A nanobody against a NifU family protein

A helical glutamate stands out at this site on a NifU family protein from an Actinomycetes bacterium: two tyrosines and a lysine of the starting nanobody converge on it.

Target sequence: MDISDTAQTLVRQFDQMVKRDGGSLSLLGADGEVIRVGYKPGVDPTCDEGSCILPHLELQQLMAETLARRAKNVRVVVELVS

Starting nanobody sequence: QVQLQESGGGLVQSGGSLRLSCAASRNMSRARLFGWYRQAPGNQRELVASIFSSHPTFYVDSVKGRFTISRDIAENTVYLQMNSLNPEDTAVYYCKGYSSYGGTLYDYWGKGTQVTVSS

In silico complex, binder last:
Amino acid sequence: MDISDTAQTLVRQFDQMVKRDGGSLSLLGADGEVIRVGYKPGVDPTCDEGSCILPHLELQQLMAETLARRAKNVRVVVELVS
Amino acid sequence: QVQLQESGGGLVQSGGSLRLSCAASRNMSRARLFGWYRQAPGNQRELVASIFSSHPTFYVDSVKGRFTISRDIAENTVYLQMNSLNPEDTAVYYCKGYSSYGGTLYDYWGKGTQVTVSS
């Protein structure tokens, strides 16, 4: 398994998800143990105030669980960026 | 005291459809993130689809265009509509809810419902 390709695929998948709300994801780095992701939360004017922003810890857990089937010893760290 | 109850599983022929339901207890009324997971024998449990509030947030590639996650907030129920089923979709399907409090993420699982797709 190529961790760099896996990391890029993972970020692309979830970037599509957060772009709906005007957010974005970027790959900050990846090695054999950790995938680091930058998250800029969006603000969707059609959502309830504050409740439409997916918290970075929940996003981190979703990404980790998506990855677990393919790379069980690799962690995902999601950082808020501006 | 938090409970998730799945229903709607069963045996269906290839090409068929099923609709899974996940009823969340009132203790889950503030949870906004839910997921459907599945586990086939010998495999790890995998995320199939997730929903935040009433907006789908993820589908695994193998189910895109065939499965639809949705939520009825008034009934506090999450659904998974599964169309064009094939034998590789055979698994126990689990509902999961997430709750954040004090900077800590808590998760809650249902008991699972069996889906069997015969050829």

That glutamate, Glu65, shares a helical face with Glu58, Gln61 and Leu62. The site also takes in a loop bearing Asp44, Ile53 and Leu54, and a helix bearing Met17, Arg20 and Asp21. All edits are to the binder, and numbering runs sequentially along each chain. The structures here are modeled, and every effect on binding is computed rather than measured.

Trial 1. Threonine in place of Ser100, in CDR3, is predicted to be beneficial. Like serine, it hydrogen-bonds to target Glu58, but it adds a backbone hydrogen bond to that residue and rests against target Pro55. The extra methyl group plausibly supplies packing without sacrificing the hydroxyl. This design becomes the running best.

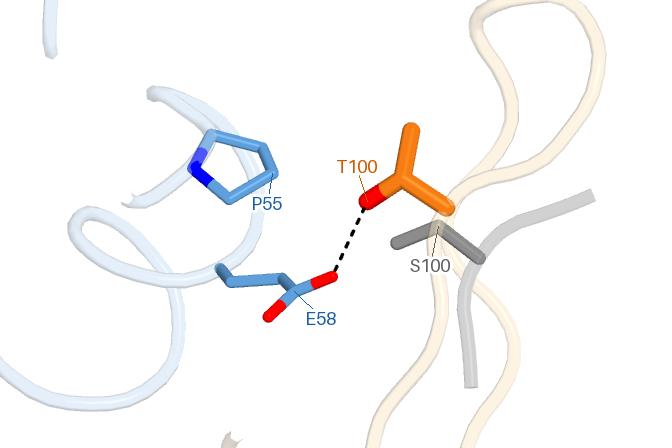
Threonine (orange) in place of Ser100 (gray), with target Pro55 and Glu58 in blue. In every panel, a dashed line is a polar contact in that particular model; only those that persist from model to model count as bonds in the text.

Trial 2. With alanine in place of Phe52, in CDR2, predicted affinity decreases. The phenyl ring lies against target Leu54 in the running best. The variant cannot be placed reliably, but a methyl group is probably too short to cover that nonpolar surface.

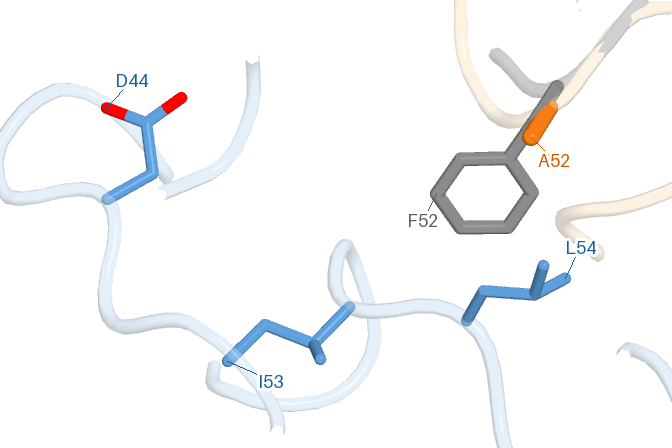
Alanine in place of Phe52, with target Asp44, Ile53 and Leu54.

Trial 3. Tyrosine in place of Leu33, in CDR1, and methionine in place of Phe52 are together predicted to be strongly deleterious. Leu33 sits against target Glu58 and Leu62, and Phe52 against Leu54. Tyrosine may crowd the helix while methionine lacks the ring's flat face, though no dependable structure supports either explanation.

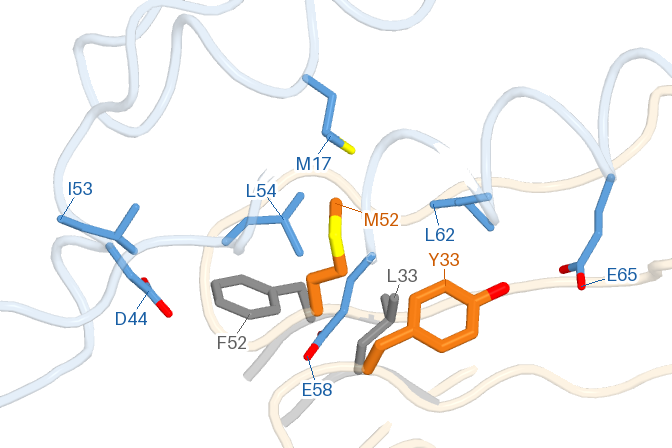
Tyrosine at 33 and methionine at 52, overlaid on the earlier pose, with target Leu54, Glu58 and Leu62.

Trial 4. For threonine in place of His55, in CDR2, with proline in place of Leu105, in CDR3, the predicted effect is sharply negative. His55 touches target Arg20, while Leu105 spans Leu57, Glu58 and Gln61. The new arrangement is uncertain; proline could shorten the side chain's reach and distort CDR3, but its share is not isolated.

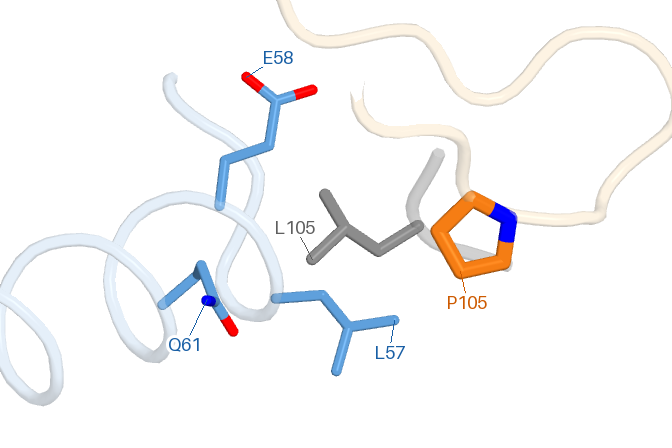
Proline in place of Leu105, overlaid on the earlier pose, with target Leu57, Glu58 and Gln61.

Trial 5. Leucine in place of Ser50, in CDR2, is predicted to diminish binding. Serine lies against target Leu62, whereas leucine meets Phe14 and the nanobody shifts. Binder Arg32 gains a salt bridge to target Asp21, but binder Leu33 leaves Glu58, and Phe52 trades Leu54 for Met17 and Arg20. The original pose seems to have little room for a larger residue here.

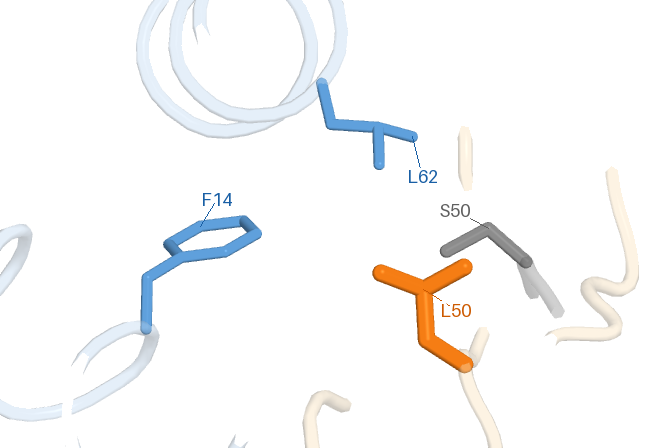
Leucine in place of Ser50, with target Phe14 and Leu62.

Trial 6. With glycine in place of Arg32, in CDR1, and histidine in place of Phe58, in CDR2, predicted affinity is much lower. Arg32 contacts target Cys52, and Phe58 covers Gln13 and Thr66. Removing one side chain and making the other more polar may weaken both patches, although the variant's contacts remain unresolved.

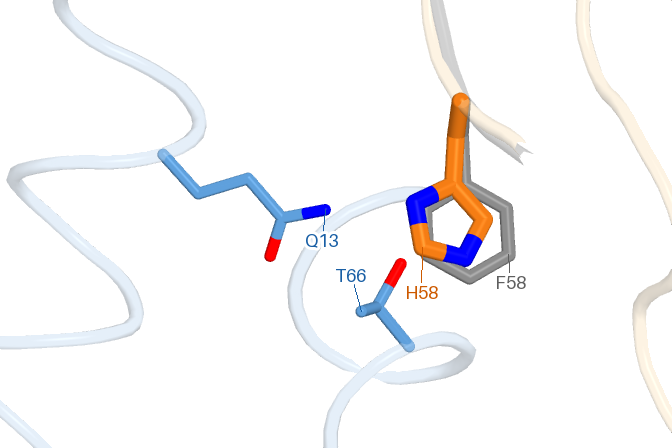
Histidine in place of Phe58, overlaid on the earlier pose, with target Gln13 and Thr66.

Trial 7. Histidine in place of Leu105 is predicted to be deleterious. Leucine lies along target Leu57, Glu58 and Gln61, where even the polar residues offer nonpolar methylene groups. No trustworthy pose emerges, but a rigid, polar ring presumably suits this strip less well than an aliphatic chain.

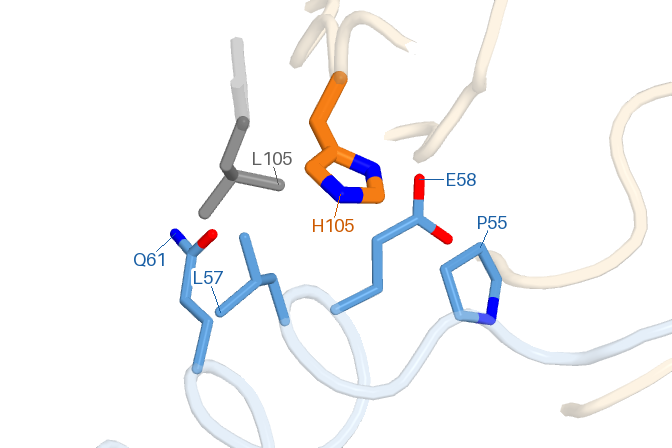
Histidine in place of Leu105, with target Pro55, Leu57, Glu58 and Gln61.

Trial 8. Glutamine in place of Phe52 is predicted to diminish binding greatly. The ring that meets target Leu54 is gone, and the complex is poorly defined. Glutamine has more reach than alanine, which suggests that length cannot substitute for a nonpolar surface.

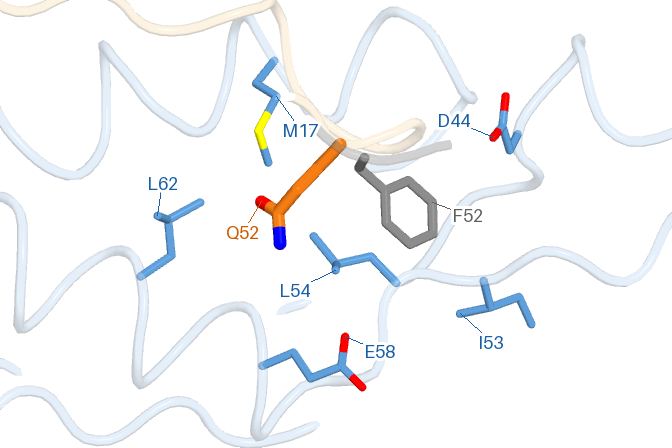
Glutamine in place of Phe52, overlaid on the earlier pose, with target Met17, Ile53 and Leu54.

Trial 9. With tyrosine in place of Ser54 and serine in place of Pro56, both in CDR2, predicted affinity increases. Ser54 has no consistent partner, whereas tyrosine reaches target Thr46. At position 56, a backbone hydrogen bond to target Arg20 gives way to a hydrogen bond to Asp21. Binder Phe52 adds target Ile53, and Phe58 adds Phe14 and Met17, although binder Thr57 loses Met17 and Leu105 loses Leu57. CDR2 may be settling more closely, through either edit or both. The pair enters the running best.

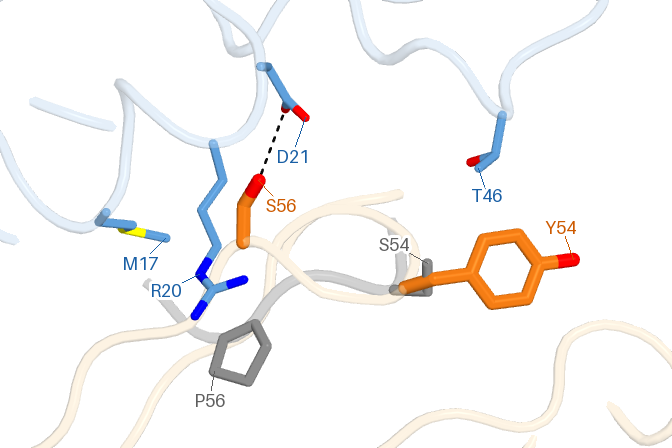
Tyrosine at 54 and serine at 56, with the old binder overlaid on the new pose beside target Arg20, Asp21 and Thr46.

Trial 10. Arginine in place of both Ser53 and Ser56, in CDR2, with proline in place of Lys96, in CDR3, has a strongly negative predicted effect. Ser53 hydrogen-bonds to target Asp44 and Thr46, Ser56 to Asp21, and Lys96 forms a salt bridge with Glu65. Proline cannot keep that bridge, and the arginines may be too bulky despite their complementary charge. Where they would sit is unclear.

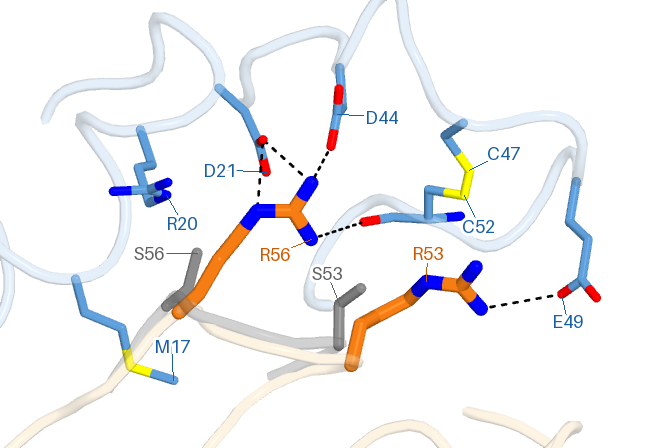
Arginines in place of Ser53 and Ser56, with target Arg20, Asp21 and Asp44.

Trial 11. With histidine in place of both Arg32 and Phe52, and tyrosine in place of Leu33, predicted affinity decreases steeply. In the running best, Arg32 now pairs with target Asp44 and touches Cys47, while binder Leu33 and Phe52 share target Leu54. The variant has no convincing placement; loss of charge and a more polar contact surface could both contribute.

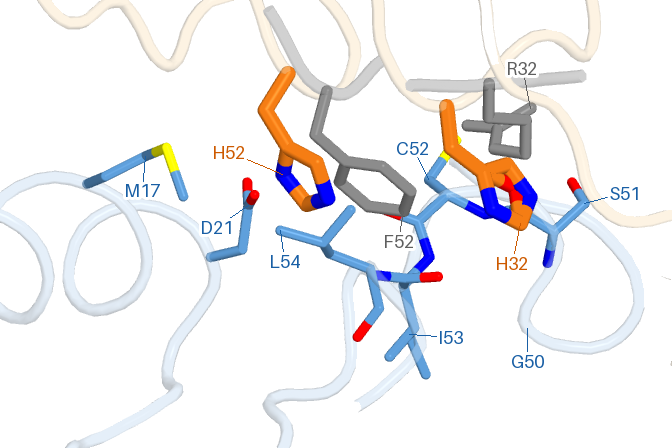
Histidines in place of Arg32 and Phe52, with target Cys52, Ile53 and Leu54.

Trial 12. Valine in place of Phe52 is predicted to be highly deleterious. Valine keeps contact with target Leu54 and picks up Met17, but loses Ile53. That exchange hardly explains so large an effect, yet it suggests that hydrophobicity is insufficient without the ring's size and shape.

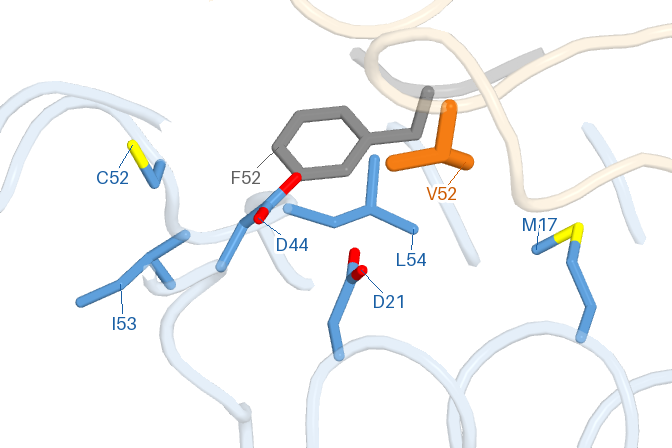
Valine in place of Phe52, with target Met17, Ile53 and Leu54.

Trial 13. Phenylalanine in place of Leu33, asparagine in place of Ser50 and serine in place of Phe52 leave predicted affinity far lower. The original trio covers target Ile53, Leu54, Glu58 and Leu62. The edits may add bulk beside the helix while uncovering the loop, though there is no reliable geometry to confirm this.

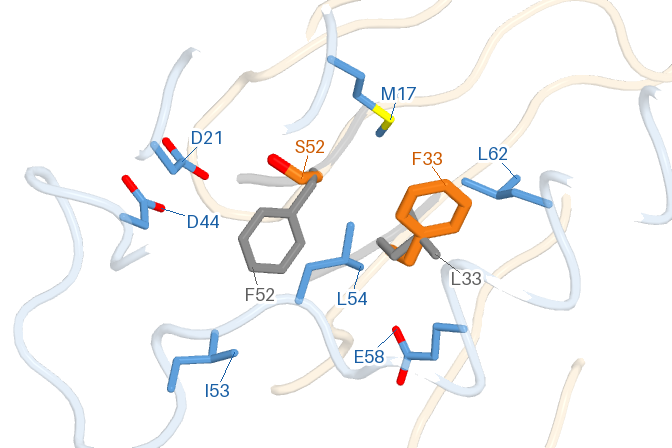
Phenylalanine at 33 and serine at 52, overlaid on the earlier pose, with target Ile53, Leu54 and Leu62.

Trial 14. Glycine in place of Ser53, threonine in place of Tyr98 in CDR3, and methionine in place of Leu105 are predicted to boost binding greatly. Glycine gives up hydrogen bonds to target Asp44 and Thr46 and only grazes Asp44. Threonine keeps tyrosine's contact with target Glu58 but not those with Gln61, Leu62 or Glu65. Methionine retains target Glu58 and Gln61 and regains Leu57. Elsewhere, binder Phe52 reaches target Cys52 and His55 gains a backbone hydrogen bond to Arg20, while Tyr54 slips off Thr46. With so much lost, contacts alone do not explain the gain; smaller or more flexible residues may let the surfaces fit better. All three edits are carried forward.

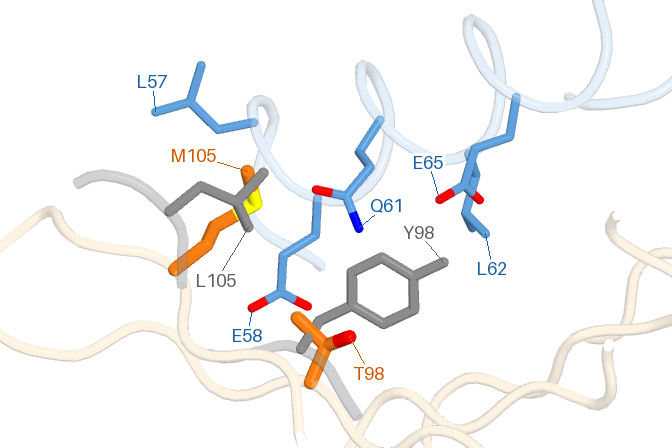
Threonine at 98 and methionine at 105, with target Leu57, Glu58, Gln61, Leu62 and Glu65.

Trial 15. For glycine in place of Arg32, glutamate in place of Ser50 and phenylalanine in place of Thr100, the predicted effect is strongly negative. The nanobody adopts a different pose, with glutamate bridging to target Arg69, phenylalanine on Leu54 and glycine just brushing Met17. These contacts apparently cannot repay the lost salt bridge to Asp44 and hydrogen bonds to Glu58.

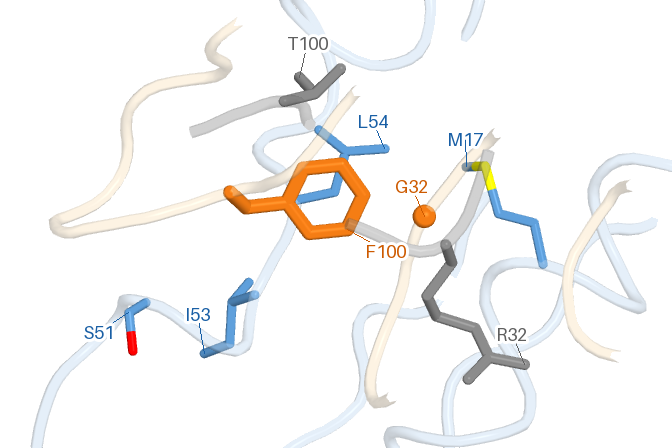
Glycine at 32 and phenylalanine at 100, with the old binder overlaid on the new pose beside target Met17 and Leu54.

Trial 16. With leucine in place of Arg32 and arginine in place of Lys96, predicted affinity is lower. Position 96 keeps its salt bridge to target Glu65, and binder Tyr54 recovers Thr46. Leucine, however, finds no lasting partner, so losing target Asp44 and Cys47 is the likelier cause, though neither edit is tested alone.

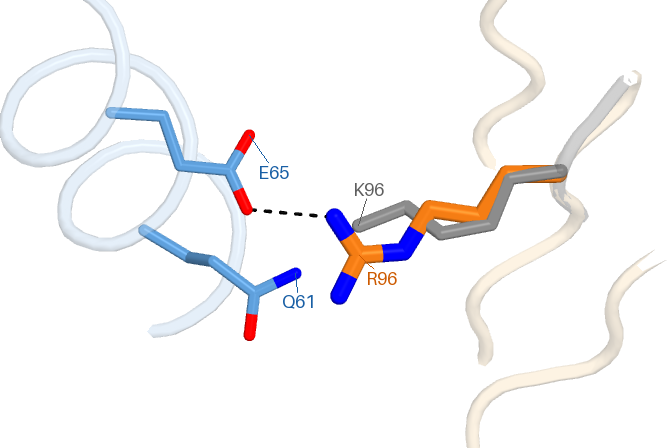
Arginine in place of Lys96, with target Gln61 and Glu65.

Trial 17. Asparagine in place of Phe52, lysine in place of Tyr54 and glycine in place of Thr100 are predicted to diminish binding severely. Tyr54 only skims the target, but Phe52 covers its Cys52, Ile53 and Leu54, and Thr100 hydrogen-bonds to its Glu58. The new pose is uncertain; losing the phenyl ring and the threonine hydroxyl probably matters most.

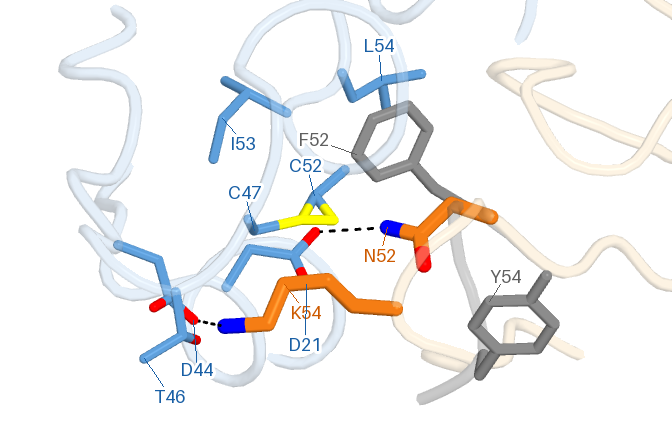
Asparagine at 52 and lysine at 54, with target Asp44, Thr46, Cys52, Ile53 and Leu54.

The best design overall comes from trial 14 and carries Gly53, Tyr54, Ser56, Thr98, Thr100 and Met105. Its predicted affinity is much higher than that of the starting nanobody, and its interface is modeled with moderate confidence.

Final sequence: QVQLQESGGGLVQSGGSLRLSCAASRNMSRARLFGWYRQAPGNQRELVASIFGYHSTFYVDSVKGRFTISRDIAENTVYLQMNSLNPEDTAVYYCKGTSTYGGTMYDYWGKGTQVTVSS

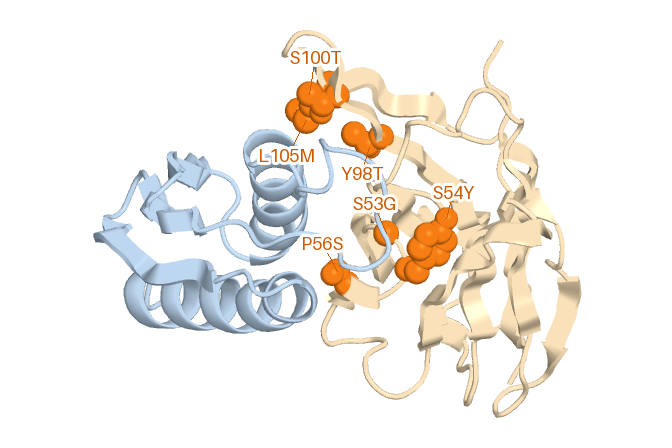
The final complex, with the target pale blue, the binder pale orange and side chains that differ from the start as orange spheres.

Against this target, the predictions favor nonpolar packing flanked by polar anchors. Binder position 52 is best served by phenylalanine against the loop from Cys52 to Leu54, and position 105 by a flexible nonpolar chain along Leu57, Glu58 and Gln61. Threonine at 100 supplies hydrogen bonds to Glu58, and a small residue at 50 fits beside Leu62. On evidence from combined edits only, the predictions also favor keeping binder Leu33 and Phe58, positive charges at 32 and 96 facing target Asp44 and Glu65, and compact residues at 53, 56 and 98. They disfavor smaller or polar residues at 52, bulk at 50, histidine at 105, and combinations that put an aromatic ring at 33 or proline at 96 or 105.